The target is a DUF995 domain-containing protein from Alphaproteobacteria.

Target sequence: MDIMKKLFFLSLFLISNLLQAKDFELEIFSTTDKRDLNLFEYSDILTYRQFKGAGNWKDSLGDWGKINCAGSHTIIKGKGTVLKNYCKGTNKDGNVFWLMMDRESDNFDTGIGKIRFEKGTGKFEKYEGINCVYAISFLPKGEGSFIKAKCKLNK

Starting binder: SLIEALKRRLGNFDDEDAEFLLEQFGPEVLEAESTGMSDEEKADIIIKAAKLILTGEADDFEDAKAKILQ

Computed backbone of the complex, before any changes:
Amino acid sequence: MDIMKKLFFLSLFLISNLLQAKDFELEIFSTTDKRDLNLFEYSDILTYRQFKGAGNWKDSLGDWGKINCAGSHTIIKGKGTVLKNYCKGTNKDGNVFWLMMDRESDNFDTGIGKIRFEKGTGKFEKYEGINCVYAISFLPKGEGSFIKAKCKLNK
Amino acid sequence: SLIEALKRRLGNFDDEDAEFLLEQFGPEVLEAESTGMSDEEKADIIIKAAKLILTGEADDFEDAKAKILQ
Repeated sequence: MDIMKKLFFLSLFLISNLLQAKDFELEIFSTTDKRDLNLFEYSDILTYRQFKGAGNWKDSLGDWGKINCAGSHTIIKGKGTVLKNYCKGTNKDGNVFWLMMDRESDNFDTGIGKIRFEKGTGKFEKYEGINCVYAISFLPKGEGSFIKAKCKLNK
Repeated sequence: SLIEALKRRLGNFDDEDAEFLLEQFGPEVLEAESTGMSDEEKADIIIKAAKLILTGEADDFEDAKAKILQ
């Protein structure tokens, strides 16, 4: 095998690796209007909440924009929590992504969940099918939240 | 297995999700830990550390471990 052929294959391999795997971070700051927070105490052991939130997102790739979410949170006393949250985000160029957050745990101390990017337009088409691991922090009374996630751009 | 222990705690995580969590947080958090820890104990530590680090309640993996062991 001639040396130029080996250098060519090595170059293609290196370029492919540079284009494959990137991790990125996603941050979401949101607030919930009290009028958009509904609580239902189904029983002594189960509380159901519906909520809407709006805010801003920023990634570690230099992009940012607005995000709107709607979701539900089921709290089971002594067992854990189930949360689903559906979000639509936009950037300054009008590109859109849709993501879903969910969290299920059998332990009160577990506060991490996953994000799945469902669909995107323009630059966010490459986000489709990406999964992230996230954690969330709340302001008192659930008036606001901060979400930080680590995401895998490629699989 | 550790993957199964993670999935038992995080009911919405599949194998790929659990593997990613372990890749991001597992090695540094479990560094120098005893081989006597069960998979259940390891999973608890990884999940707690990930939360502390992601929320900014811990500065790094050493800080997270110290807070968990208190």

Every structure and outcome here is a computed prediction about the interface, not a measurement.

Can you say whether R8Y+A50W hurts or helps the starting binder? Neither, by prediction, so the starting design remains the current lead. In the binder's fourth helix, Ala50 touches only target Ile112, while tryptophan also reaches Val133, Tyr134, Ala135 and Lys150. But binder Phe25 loses target Lys150, and Tyr8 in the first helix finds no steady partner, so gains and losses may cancel.

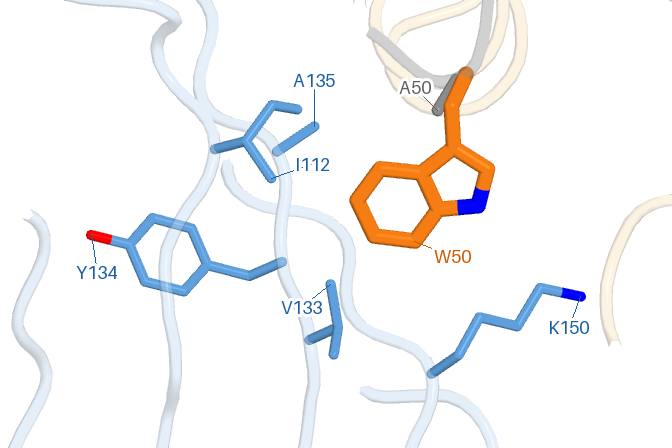
A50W near target Ile112, Val133 and Lys150, with the old binder laid onto the new pose, the old side chain gray, the new one orange and target residues blue. Here and below, any dashes link polar atoms that lie close in one sampled model; a bond that most other predictions lack is treated as absent in the text.

Would you expect D17Y+F20K+L21Q+A50V to help this binder engage the target? No, it should hinder engagement severely. The variant has no reliable pose, so we can reason only from what is removed. In the binder's second helix, Asp17 forms a salt bridge with target Lys114, while Phe20 and Leu21 cover target Val133. Giving up a charge pair and nonpolar packing together may be too much.

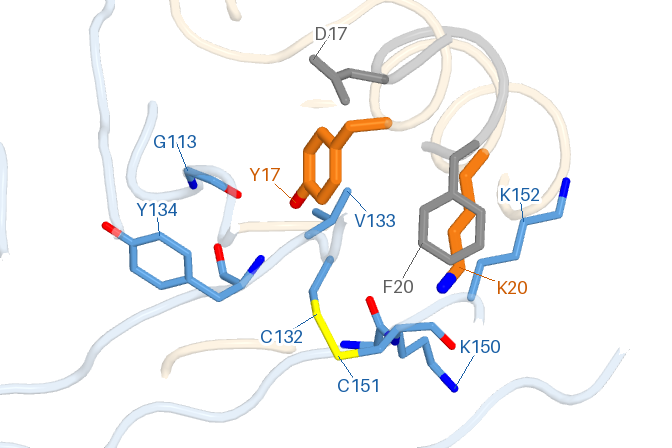
F20K and D17Y laid onto the earlier design's pose, near target Val133, Lys150 and Lys152.

What is the predicted effect of F20Y+K51Y on binding? Positive, and both changes enter the current lead. Binder Tyr20 keeps the old ring's packing and adds hydrogen bonds to target Asp23 and the Cys151 backbone. Binder Lys51 touches only target Gly111, whereas tyrosine also covers Ile112 and Ala135 and bonds to the Ile136 backbone. Either tyrosine could account for the gain.

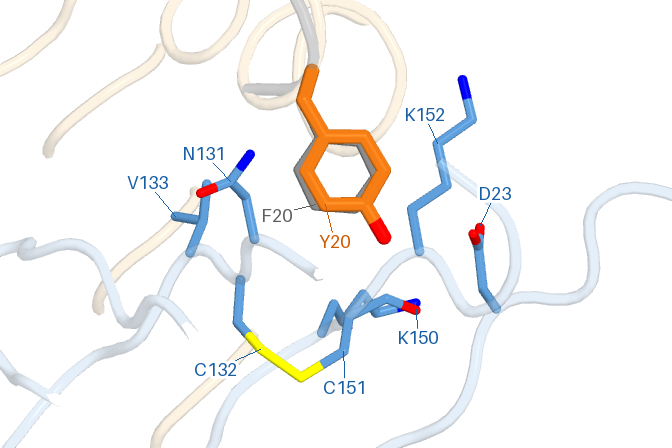
F20Y beside target Asp23, Val133, Cys151 and Lys152.

Would the D17E+L54F variant be a stronger or a weaker candidate? Much weaker, the prediction says. Binder Glu17 keeps the salt bridge to target Lys114. Binder Phe54 retains leucine's contacts with target Tyr134, Ala135 and Lys148, adding Val133 and Lys150. Binder Asn12 loses some packing, but the contacts do not explain so large a drop.

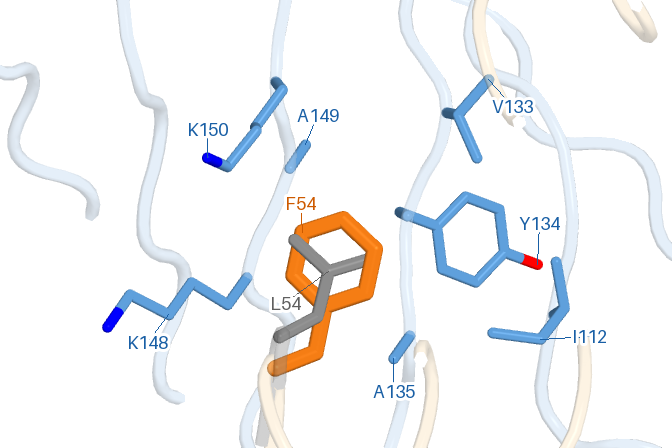
L54F among target Tyr134, Ala135, Lys148 and Lys150.

Does G11I+L54D hurt or help binding? It hurts predicted binding badly. In the binder's loop, Ile11 lies along target Glu104, Ser105 and Asp106, where glycine hardly makes contact. Binder Asp54 bonds to the backbone of target Ala135 but loses Tyr134. Placing a charge on this largely nonpolar patch may cost more than the new contacts return.

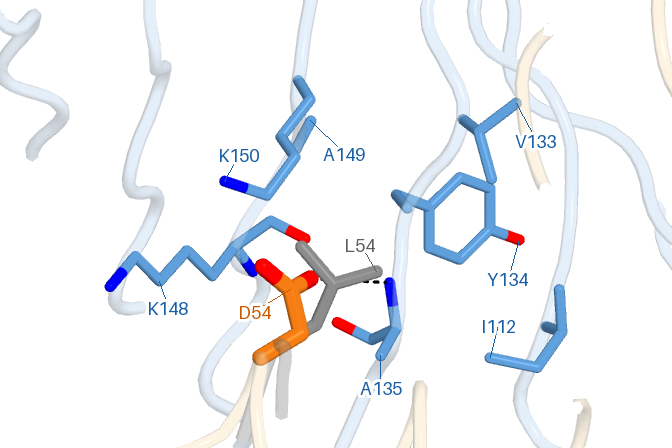
L54D near target Tyr134, Ala135 and Lys148.

Should F13N+E16Y+A50V+L54R help the binder engage? No, engagement is expected to suffer greatly, and no dependable pose emerges. Binder Glu16 and Ala50 only graze the target in the current lead. That makes the other replacements likelier causes: polar side chains displace binder Leu54 and the loop's Phe13, which rests on target Gly113, Lys114 and Val133.

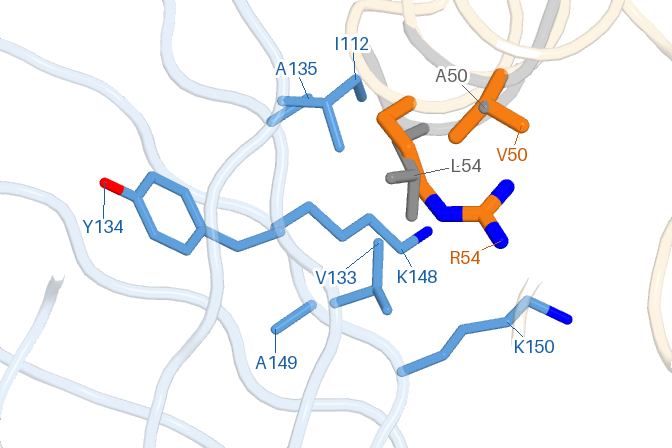
L54R and A50V laid onto the earlier design's pose, near target Ile112, Tyr134 and Lys148.

What does G11P+K65Y do for binding? The computed effect is positive, and both changes are carried forward. Binder Pro11 sits against target Glu104 and Ser105, and its ring may also restrain a loop that glycine leaves flexible. Position 65, in the binder's fifth helix, has no steady target contact before or after. Proline is the more plausible contributor, though this trial does not isolate it.

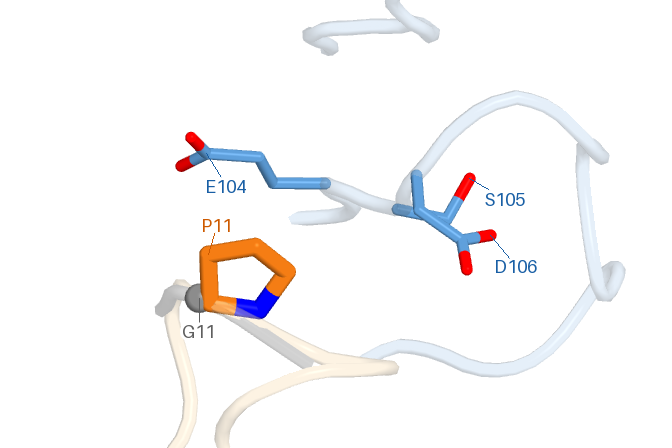
G11P beside target Glu104, Ser105 and Asp106.

Is the N12V+L21M variant a stronger or a weaker candidate? Neither; it is predicted to be about equivalent, and the current lead stays. Binder Asn12 hydrogen-bonds with target Asp102 and Lys114, while valine merely rests against Asp102. Binder Met21, like the leucine before it, only brushes the target. Those hydrogen bonds may therefore be dispensable, unless methionine compensates in some unseen way.

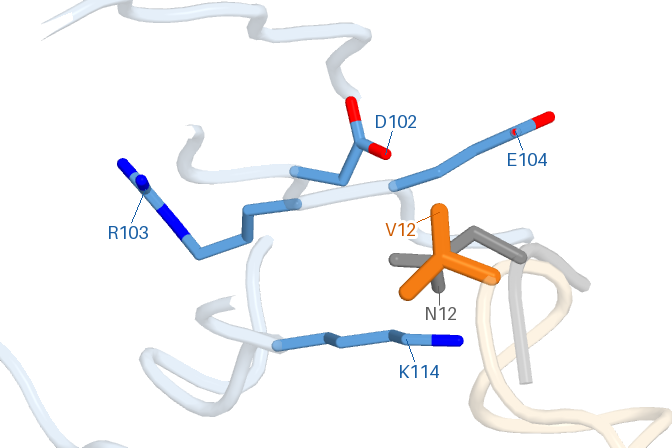
N12V near target Asp102, Glu104 and Lys114.

Can you say whether L2V+I3V+L6I+I46V hurts or helps? It helps, by prediction, and all these changes join the current lead. None of these positions in the binder's first and fourth helices has a steady target contact, before or after. Elsewhere, binder Arg9 gains a backbone-to-backbone hydrogen bond with target Asp106, and binder Leu10 leaves target Ile112. Repacking within the binder may shift how it presents the loop.

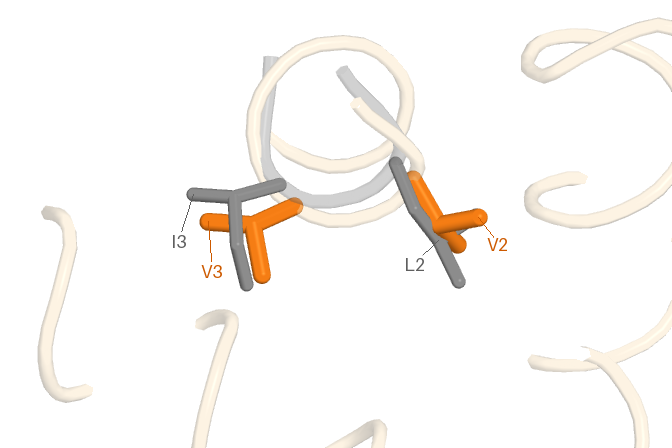
L2V and I3V, with no target residue close enough to be drawn.

Would you expect N12R+Y20E to improve engagement? No, it should hinder it greatly. Binder Arg12 forms salt bridges with target Asp102 and Glu104, but also approaches the target's positive Lys84. Binder Glu20 keeps only a contact with target Lys152, giving up tyrosine's hydrogen bonds and its packing against Asp23, Val133 and Lys150. Losing the ring plausibly outweighs the new charge pairs.

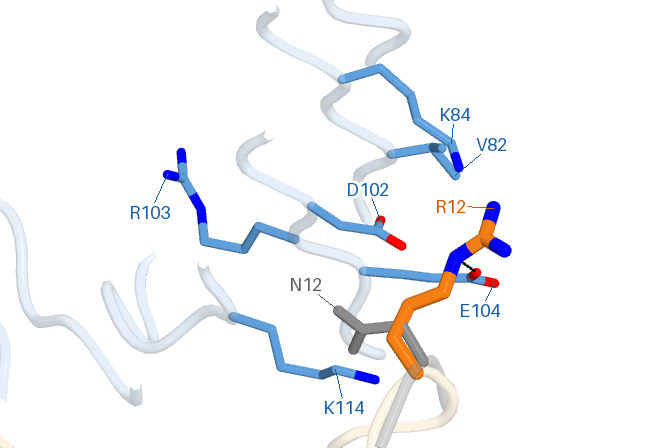
N12R among target Lys84, Asp102 and Glu104.

What is the effect of N12E+Q24Y on modelled binding? Negative. Binder Glu12 loses asparagine's hydrogen bonds to target Asp102 and brings a negative charge close to Glu104. In the second helix, binder Tyr24 packs and bonds with target Lys150 just as glutamine does. Repulsion at the loop is thus the likelier explanation.

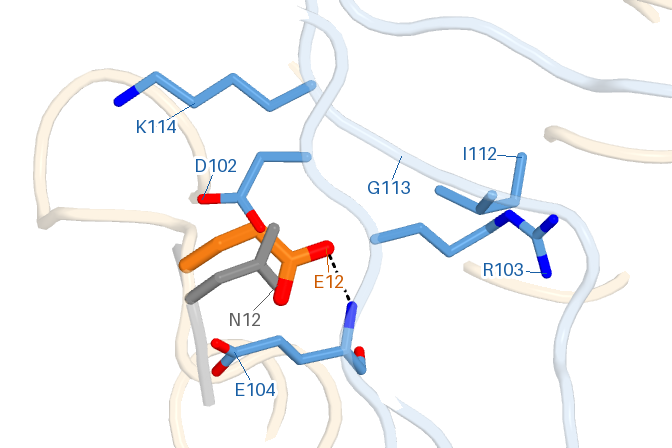
N12E beside target Asp102, Arg103 and Glu104.

Would F13I+D17E make a stronger or a weaker candidate? A weaker one, according to the prediction. Binder Ile13 still touches target Lys114 but no longer reaches Gly113 or Val133, suggesting that a nonpolar side chain here also needs the ring's size and shape. Binder Glu17 preserves its salt bridge, although its extra length could carry a cost too.

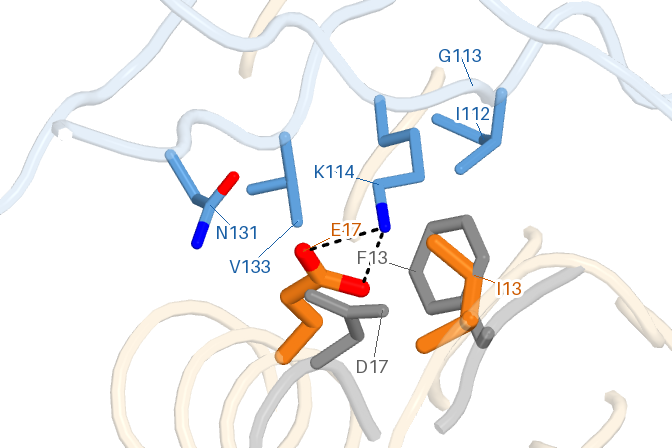
F13I and D17E near target Gly113, Lys114, Asn131 and Val133.

Does D17A+I47S hurt or help? It hurts computed binding. Binder Ala17 can touch target Lys114 but cannot pair with its charge. In the fourth helix, binder Ser47 gives up isoleucine's contact with target Thr110, and the backbone bond between binder Arg9 and target Asp106 also disappears. Any of these losses could contribute.

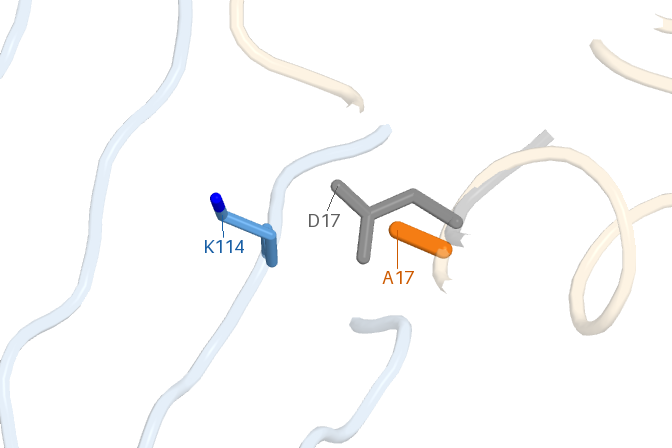
D17A beside target Lys114.

Should R9Q+F25I help the binder engage the target? No, it is expected to hinder engagement. Binder Gln9 keeps the bond to target Asp106, which makes sense for a bond between backbones. Binder Phe25 lies against target Val133 and Lys150, whereas isoleucine makes no steady contact, and neighboring binder Gln24 loses its hydrogen bond to that lysine. The missing ring seems the likelier cause.

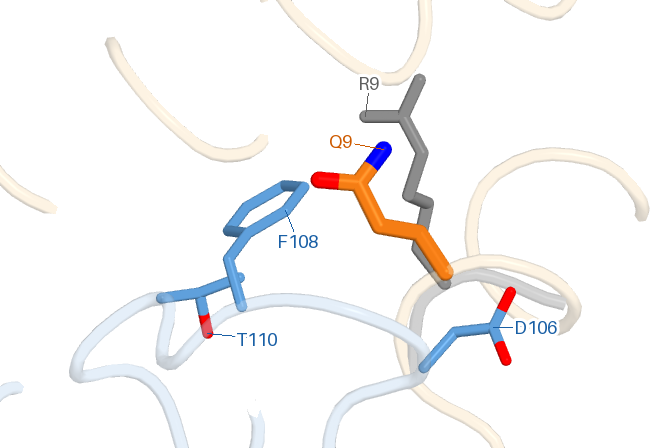
R9Q near target Asp106, Phe108 and Thr110.

What is the effect of R9K+L10F+N12T+Y51F on binding? Strongly negative, as modelled. Binder Phe51 packs as tyrosine does but lacks the hydroxyl to bond with the backbone of target Ile136. Binder Lys9 loses the bond to target Asp106, binder Phe10 trades target Thr110 for Ser105 and Ile112, and binder Thr12 keeps only some of asparagine's contacts. Several disturbances may be adding up.

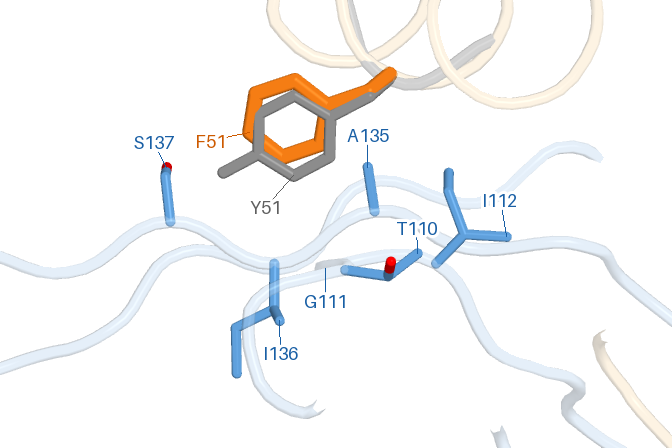
Y51F beside target Gly111, Ile112, Ala135 and Ile136.

Would the P11Q+L54F variant be stronger or weaker? Far weaker in predicted binding. Binder Gln11 gains a backbone bond with target Glu104 but gives up Ser105 and proline's rigidity. Binder Phe54 again reaches target Lys150, while binder Gln24 loses its hydrogen bond to that residue. Both trials containing L54F fare very poorly, which hints at crowding, though neither tests it alone.

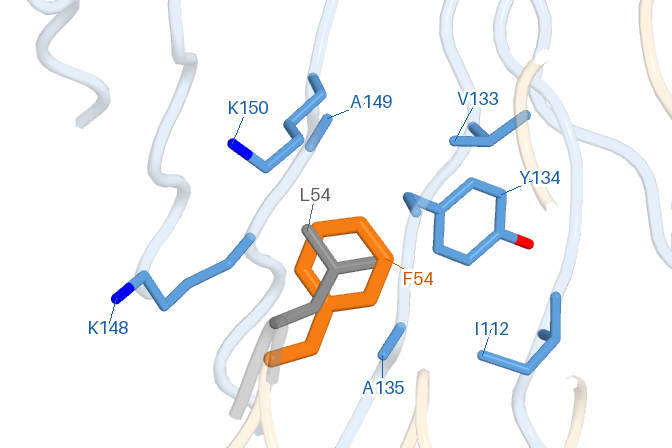
L54F among target Val133, Tyr134, Ala149 and Lys150.

Can you say whether N12D+D17E hurts or helps? It is predicted to hurt. Binder Asp12 has nearly asparagine's shape, but it places a negative charge beside target Asp102 and Glu104 and loses the hydrogen bonds to Asp102. Repulsion would fit both this trial and the one with N12E. Binder Glu17 again keeps its salt bridge, yet may share the blame.

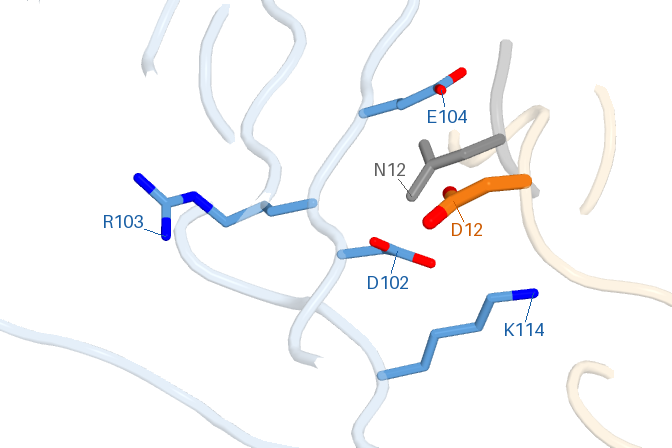
N12D near target Asp102, Glu104 and Lys114.

Would you expect P11S+F13D+L21M+L54Q to help engagement? No, it should hinder it severely, and the variant cannot be placed on the target with confidence. Binder Pro11, Phe13 and Leu54 all pack against the target's strands in the current lead. Making them polar together probably removes too much of the surface that holds the binder in place.

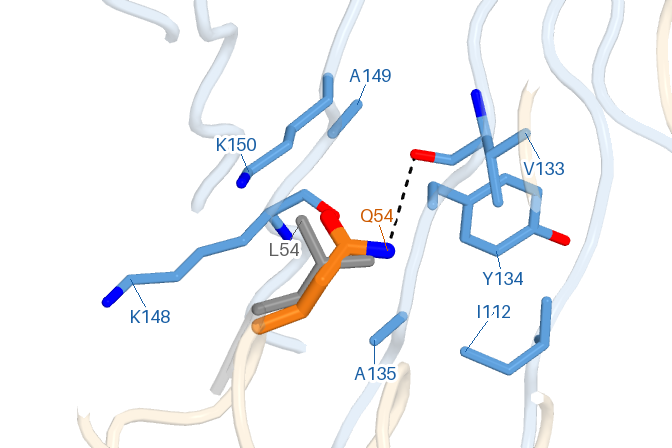
L54Q laid onto the earlier design's pose, near target Val133, Tyr134, Ala135 and Lys148.

The best design overall carries L2V+I3V+L6I+G11P+F20Y+I46V+K51Y+K65Y. It is predicted to be far better than the start, with a confidently modelled interface.

Its sequence: SVVEAIKRRLPNFDDEDAEYLLEQFGPEVLEAESTGMSDEEKADIVIKAAYLILTGEADDFEDAYAKILQ

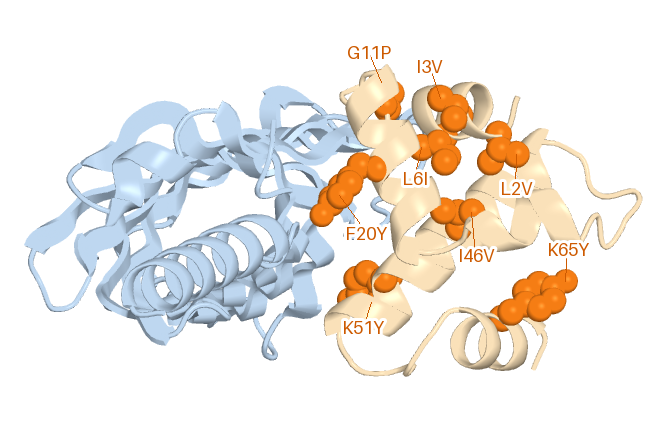
The whole final complex, with the target pale blue, the binder pale orange and side chains that differ from the start as orange spheres.

So what does this target want from a binder? The predictions favor nonpolar cover for the target's strands around Val133, Ala135 and Lys150, supplied by aromatic rings at binder positions 13, 20 and 25 and by leucine at 54. They favor tyrosine at binder positions 20 and 51, where it can both pack and hydrogen-bond, reaching target Asp23 and the Ile136 backbone respectively. Around these, the favored design pairs binder Asp17 with target Lys114, binder Gln24 with target Lys150, and binder Ile47 with target Thr110. Its loop has proline at 11 and a neutral residue at 12, where asparagine serves and valine appears tolerated. Modest nonpolar changes within the binder's helices can also help without touching the target.

The predictions disfavor variants that remove those aromatic rings, put a charge at binder position 12, or replace binder Asp17, even with glutamate. Every variant replacing binder Leu54, whether with an aromatic, polar or charged residue, fares far worse. Since these changes always come in groups, each preference is an inference, and extra contacts alone do not promise better predicted binding.